Substitutions in a minibinder against a response regulator receiver domain

The starting design was an 88-residue minibinder of three helices, and the model could not place it on its target with any confidence. That target was a response regulator receiver domain-containing protein from Caulobacteraceae. All structures and effects on binding described here were estimates from a structure prediction model, and none was measured.

Target sequence: MTGTTSPLAGPAVVLVEGDPAVTHAIEFAFGLEGLEVSSYPSGADTLASERPRAAGCLVVDYKLPDMDGLELLEQLRAKGVSAPAILIATNPRAVMRQRALAAGAPIVEMPLLNDGLLDTVKQALGAQPGPC

Starting binder sequence: QSAEELLREAARLLLRIAFTYAALERKNGSNPKSSEAGYFVFKKHYKALYRAAILFNSSSSSEELAAPLAELREFLSRIFEEIAEAAQ

Modelled complex:
């Protein structure tokens, strides 16, 4: 049995976000939901870490200080990071939507006028059927 | 309504406020003044929510926090409505 890639050893969410106010708000709100967050302020910092391999879910801002978030996701995939990914974007145009779809990364659009980010993350983490 | 539920609702409102400010900053890249004022309001209330969460997690009498948390949630709802209008 392979055991070196177990997702149970890592955070529930890896967040890549350059805006500290957004980072702190996500860490706080997700923490109250029991979701451990490891955050990185740039694509380079994320790529330098092994933590994303063990993540349950990735939340990546399209706008990062050093690269775009879909470019980062491609590099993470090339390094074997397979966790579900969610893209945060402002006013995504058709080309960005097509790139995100091809990458399998649903877009949560800013400004956030509802609980869509948290709900999308919970769905990505808990693909298990709930009681019904 | 339990204090735990009120705290979670307030945290979700704070998250929406933070995202709305971030979106405004991206639209006003060369005009940070309006986003700056909103950011100060966010930063102030983020600290209050963080403190409330610490007290809630460490307290066996979390029900005593329900009334203060309900007031905080209503305050944050009014802030969000003002900011969401500005983000339109």
């Amino acid at each position: 049995m392979t055991g070196t890639t177990s997702p149970l050893a890592g955070p529930a969410v890896v967040l890549v976000e350059g805006d500290p106010a957004v980072t702190h708000a996500i860490e706080f709100a997700f923490g109250l939901e029991g979701l451990e967050v490891s955050s990185y302020p740039s694509g380079a910092d994320t790529l330098a870490s092994e933590r994303p391999r063990a993540a349950g879910c990735l939340v990546v801002d399209y706008k990062l200080p050093d690269m775009d978030g879909l470019e980062l996701l491609e590099q993470l995939r090339a390094k074997g990071v397979s966790a579900p990914a969610i893209l945060i974007a402002t006013n995504p145009r058709a080309v960005m939507r097509q790139r995100a779809l091809a990458a399998g990364a649903p877009i949560v659009e800013m400004p956030l006028l509802n609980d869509g980010l948290l709900d999308t993350v919970k769905q990505a983490l808990g693909a298990q059927p709930g009681p019904c | 309504q339990s204090a735990e539920e009120l705290l979670r609702e307030a945290a979700r409102l704070l998250l929406r406020i933070a995202f709305t400010y971030a979106a405004l900053e991206r639209k006003n890249g060369s005009n940070p003044k309006s986003s700056e004022a909103g950011y100060f309001v966010f930063k102030k209330h983020y600290k209050a929510l963080y403190r409330a969460a610490i007290l809630f997690n460490s307290s066996s009498s979390s029900e005593e926090l329900a009334a203060p948390l309900a007031e905080l949630r209503e305050f944050l709802s009014r802030i969000f409505e003002e900011i969401a209008e500005a983000a339109q």

Each mutant was made from the best design so far, called the baseline, and compared with it. Substitutions always refer to the binder.

The first mutant, R16→V in helix 1, underperformed in silico. A long, charged side chain gave way to a short, branched one that is less suited to a helix. Neither version had a reliable pose, so no contacts could explain the result. The starting design remained the baseline.

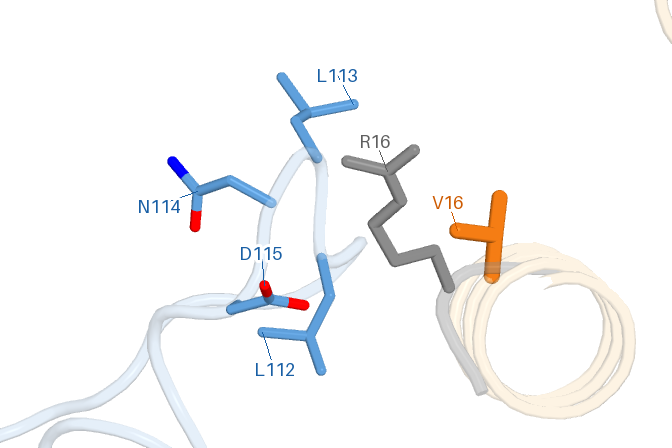
R16→V beside target L112, L113, N114 and D115, with the old side chain in gray, the new one in orange and target residues in blue. These views use one predicted model apiece and draw its polar contacts as dashes; a bond that most other predictions lack is treated as absent in the text.

Y39→L, in helix 2, was predicted to be helpful and became the baseline. The tyrosine design had no settled position on the target, whereas the leucine rested against target P20 and A21. A compact aliphatic side chain may have fitted these small nonpolar residues better than a bulky phenol.

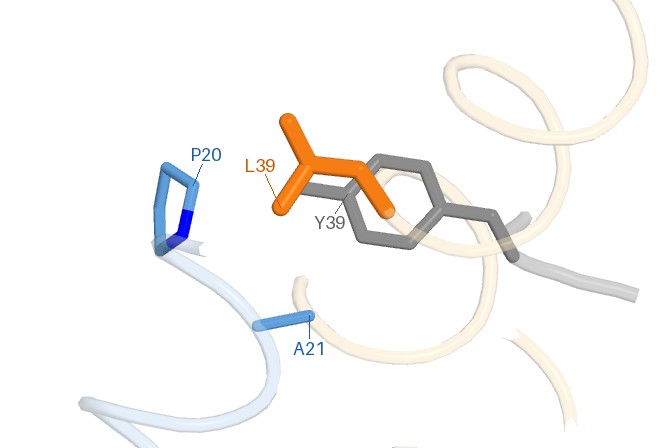
Y39→L with target P20 and A21.

With Y50→R, also in helix 2, predicted affinity was higher. The tyrosine had only grazed target F28, while the arginine packed against it. Arginine can lay its flexible chain and flat, charged end along an aromatic ring, which plausibly accounted for the gain. R50 was carried forward.

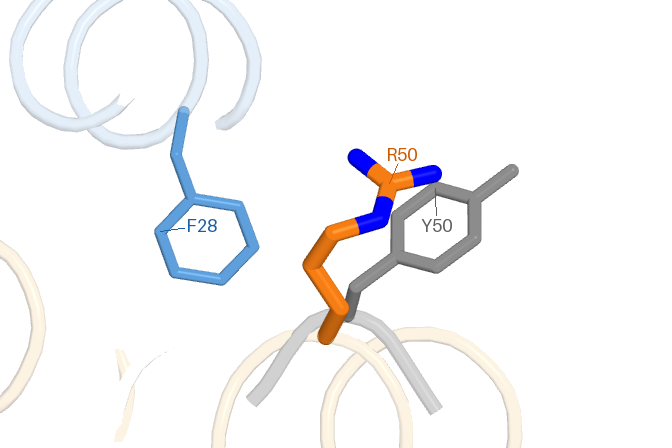
Y50→R with target F28.

A22→K, in helix 1, was predicted to destabilize the complex severely. The alanine had sat against target M110, and with lysine the model no longer found a dependable pose. The acidic target residues E17, D19 and D61 lay nearby, but opposite charge was evidently not enough. The lysine may have been hard to accommodate so close to the target surface. The baseline kept A22.

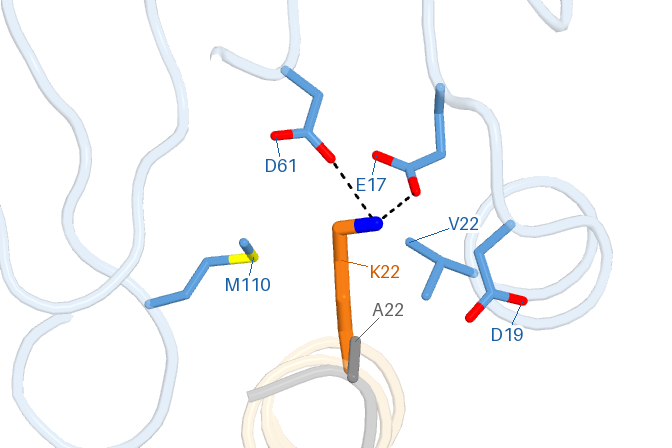
A22→K with target E17, D19, V22, D61 and M110.

The combination of R8→Q, R16→H and A53→P was computed to be highly unfavorable and was dropped. In the baseline, binder R8 formed a salt bridge with target E33 and a hydrogen bond to the backbone of target L32. Binder R16 lay against target L112 and bonded to the backbone of target L113, and binder A53 touched target F28. The mutant could not be placed reliably. Glutamine lacks arginine's charge, histidine lacks its reach and proline disrupts helices, so any of the three could have contributed.

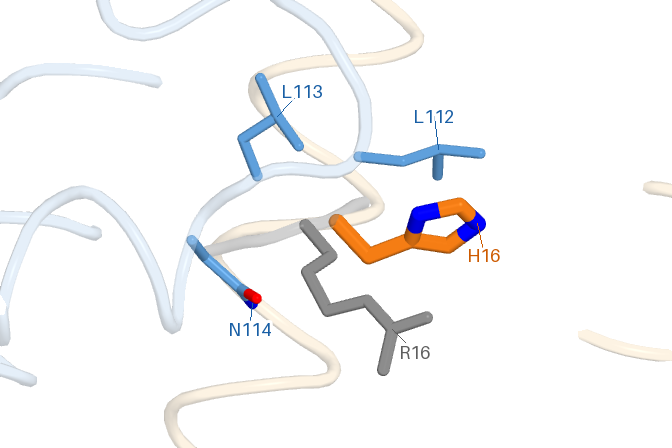
R16→H with target L112, L113 and N114.

A mutant carrying R8→I, A11→R, L39→F and Y46→K also fell far below the baseline in silico, with no well-defined pose. Isoleucine could not replace the salt bridge to target E33, and arginine put a large side chain where binder A11 had nestled against target F28 and A29. Binder Y46 had covered target H24 and F28, while binder L39 by then only brushed target A21. The four effects could not be separated, and none of the substitutions was kept.

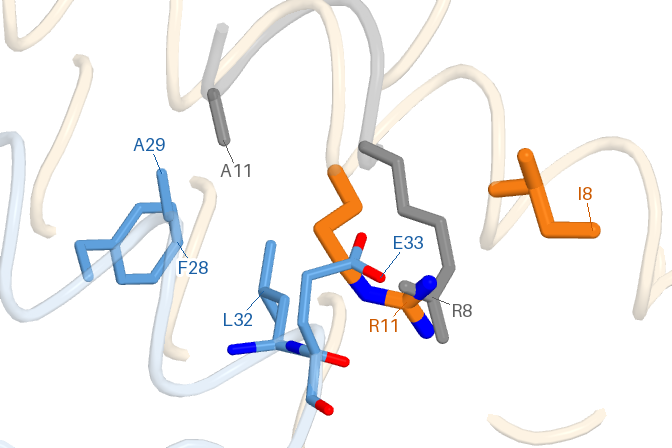
A11→R and R8→I, laid onto the baseline pose, with target F28, A29, L32 and E33.

For R8→A with R12→Q, predicted affinity was lower. Alanine at position 8 made only faint contact with target L32, losing both the backbone hydrogen bond and the salt bridge to target E33. Glutamine at position 12 still leaned on target D115 but could not pair with its charge as the arginine had. The two lost salt bridges suggested that this acidic edge of the site preferred positive partners. Both arginines stayed in the baseline.

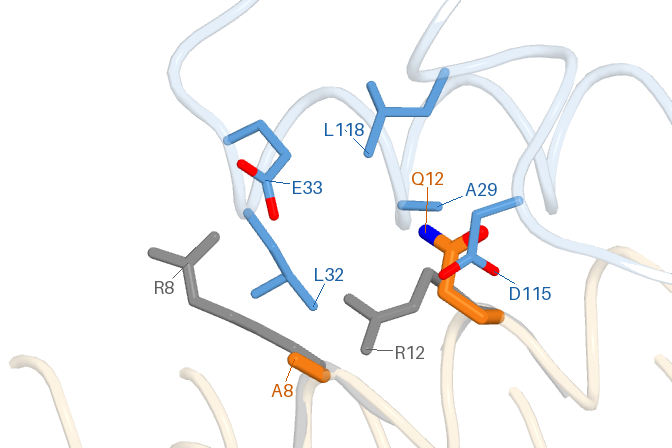
R12→Q and R8→A with target A29, L32, E33, D115 and L118.

Together, R8→P, A18→F, A23→K and R50→L were predicted to be very harmful and were discarded. Binder A18 had fitted against target V22, binder A23 against target M110 and P111, and binder R50 against target F28. The mutant's placement was uncertain. A proline in helix 1, the loss of the R8 salt bridge and the added bulk at two close contacts were all possible causes.

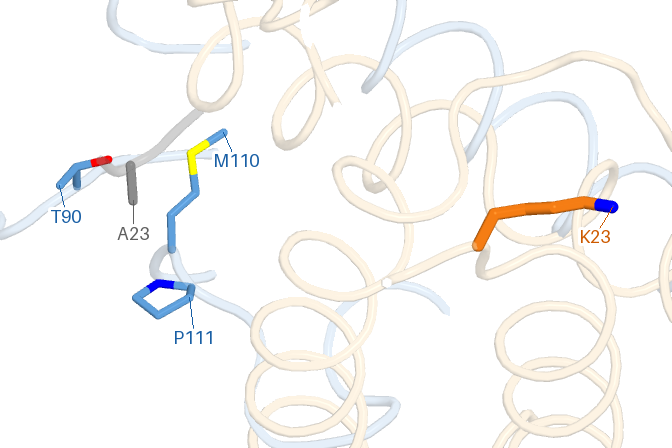
A23→K, laid onto the baseline pose, with target T90, M110 and P111.

F19→L with Y46→L was predicted to stabilize the complex, and the pair entered the baseline. The phenylalanine had reached target V22, I26, I88, M110, L112 and L117, of which leucine retained only V22, M110 and L112. At position 46, leucine covered target H24 and F28 as tyrosine had. Binder L15 also lost its contact with target L112. This thinner packing did not explain the gain, though smaller side chains may have let the helices settle more comfortably.

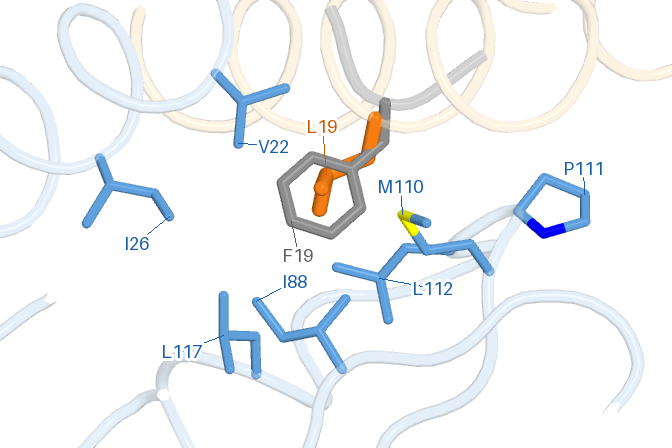
F19→L with target V22, I26, I88, M110, P111, L112 and L117.

The single substitution A11→D was computed to be strongly unfavorable. The alanine had packed against target F28 and A29, and the aspartate version had no trustworthy pose. A carboxylate there would probably be shielded from water by nonpolar neighbors, and it would also lie near the like charge of target E33. The baseline was unchanged.

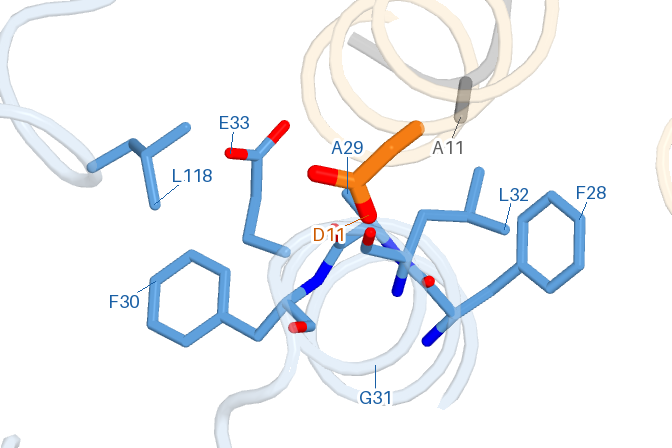
A11→D, laid onto the baseline pose, with target F28, A29, L32 and E33.

The mutant with R8→Y, A11→H, L19→M and R50→N underperformed by a wide margin in silico and was set aside. The model lost confidence in where it bound. It had given up the arginines that met target E33 and F28, and altered the side chain facing target V22, M110 and L112. It also enlarged position 11 again, which fitted the idea of a tight space there without isolating it as the cause.

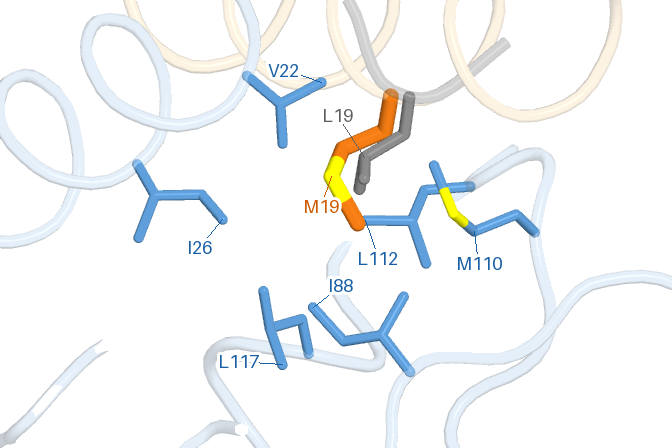
L19→M with target V22, I26, I88, M110, L112 and L117.

Predicted affinity was much lower with L15→F, F80→Y and A84→D. Binder L15 had packed against target A25 and I26. In helix 3, binder F80 had packed against target L113, which binder A84 just reached. No clear pose survived. The new ring may have crowded the target helix, or the added hydroxyl and carboxylate may have been poor neighbors for a leucine. All three substitutions were rejected.

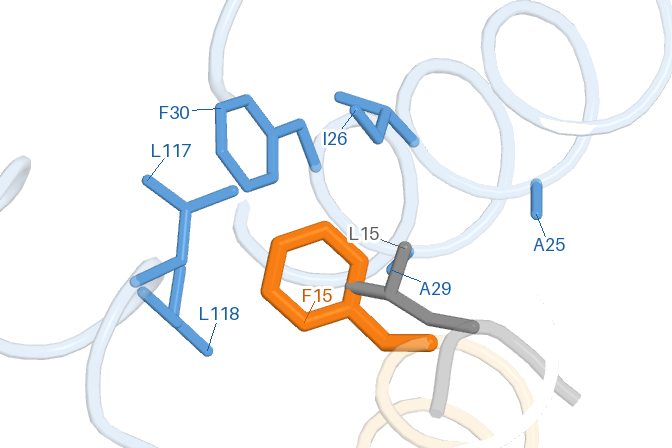
L15→F with target A25, I26, A29, F30, L117 and L118.

A mutant combining L15→V, A22→Q, A23→Q and S77→Q outperformed the baseline in silico and replaced it. Valine kept the leucine's contacts with target A25 and I26. Binder A22 had by then been only skimming target D19 and V22, whereas Q22 packed against V22 and hydrogen-bonded to target E17. Binder Q23 added target T90 to the alanine's contacts with M110 and P111. Position 77 made no lasting contact in either form.

Neighboring residues changed partners as well. Binder R16 gained a hydrogen bond to the backbone of target L112, and binder T20 left target P111. Binder R26 gave up its salt bridge to target E17 and its packing on target M110, and bonded to the backbone of target K63. The credit belonged to the four substitutions jointly. Still, position 22 could evidently hold a longer side chain in this setting, so size alone was an unlikely explanation for the lysine result.

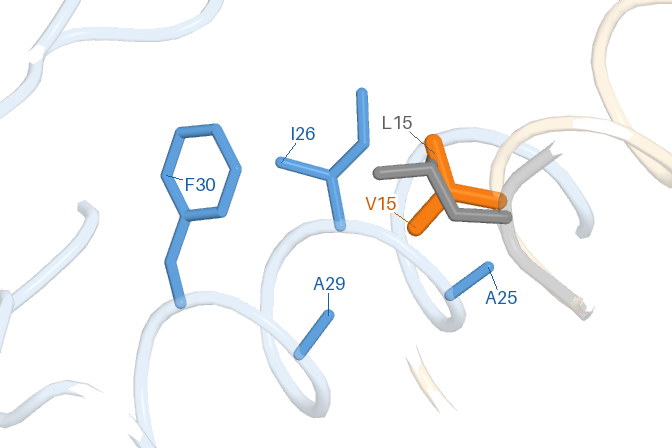
L15→V with target A25, I26, A29 and F30.

The set A11→G, F56→L and R78→A was computed to be favorable and was adopted. Glycine touched target F28 and A29 more lightly than alanine had, and positions 56 and 78 had no persistent target contact before or after. Binder L7 gained packing on target F28, while binder R8 lost its hydrogen bond to the backbone of target L32. Removing the methyl group may have let helix 1 shift against the target, although the two other substitutions could have acted through the binder's own fold.

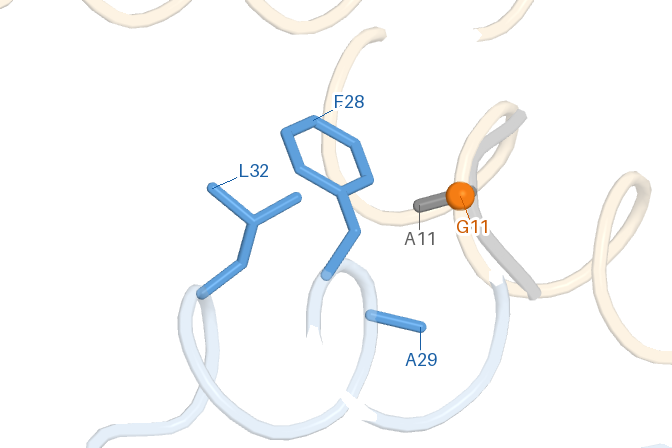
A11→G with target F28, A29 and L32.

A53→K was predicted to be harmless but no help. The alanine had touched target F28, and the lysine kept that contact while extending to target L32. Its charged tip could presumably stay in water at the rim of the interface. The extra contact brought no apparent benefit, and the baseline kept A53.

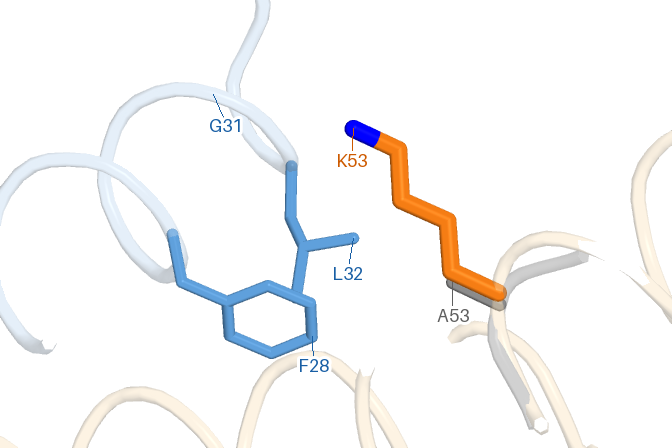
A53→K with target F28, G31 and L32.

With V41→I, H45→L and L49→A, predicted affinity was about the same. Positions 41 and 45 had no consistent contact with the target in either version, and alanine at position 49 still met target F28 as leucine had. Binder R8 regained its backbone bond to target L32 but stopped packing against that residue. Binder L14 reached target F28, and binder F42 left target A25. These changes may have offset one another, and the substitutions were not carried forward.

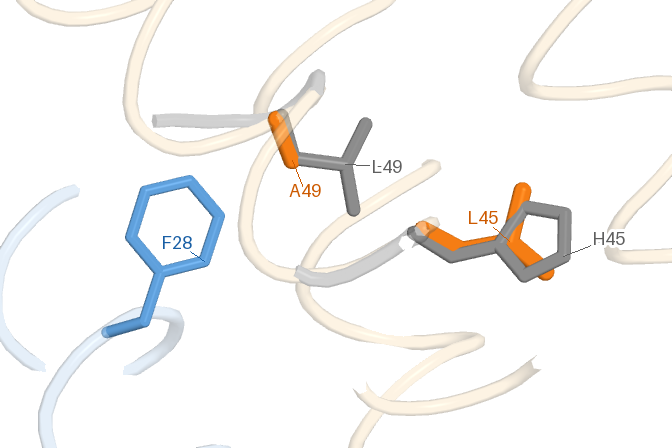
L49→A and H45→L with target F28.

The best design overall carried A11→G, L15→V, F19→L, A22→Q, A23→Q, Y39→L, Y46→L, Y50→R, F56→L, S77→Q and R78→A. It far outperformed the starting design in silico and had a confidently modelled interface.

Final binder sequence: QSAEELLREAGRLLVRIALTYQQLERKNGSNPKSSEAGLFVFKKHLKALRRAAILLNSSSSSEELAAPLAELREFLQAIFEEIAEAAQ

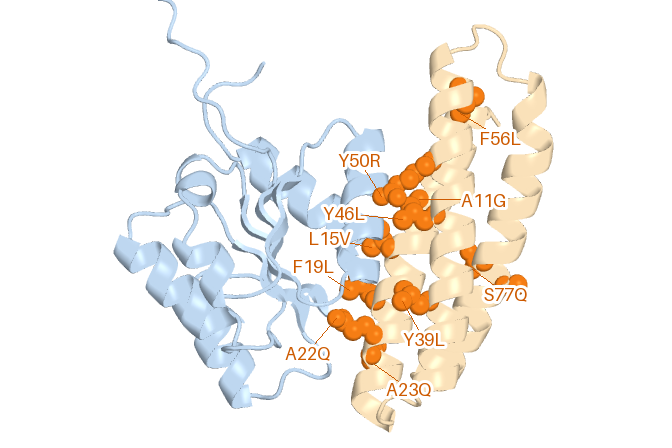
The final complex, with the target in pale blue, the binder in pale orange and side chains that differ from the start as orange spheres.

The predictions favored a nonpolar core of modestly sized side chains. On binder helix 1, V15 met target A25 and I26, A18 met target V22, and L19 met target V22 and M110. Position 11 did best as glycine or alanine. Target F28 was surrounded by binder L7, L46, L49, R50 and A53, with arginine preferred to tyrosine at position 50. Binder F42 covered target A21 and A25, and binder F80 covered target L113. Leucine at position 39 was favored early, although it lay outside the final contacts.

Around this core, the predictions favored long polar side chains with specific partners. Binder R8 paired with target E33, R12 with target E33 and D115, and R26 with target D61, while R16 bonded to the backbone of target L112 and L113. Glutamine suited position 22, beside target E17, and position 23, against target T90, M110 and P111. Like charges remained close between binder E25 and target D19, and between binder R26 and target K63, and neither position was varied.

The clearest things to avoid, by these predictions, were aspartate at position 11, lysine at position 22 and the loss of the arginines at positions 8, 12 and 16. Bulky residues at positions 11, 15 and 18, helix prolines and polar groups facing target L113 were also suspect, though they appeared only in combination with other substitutions.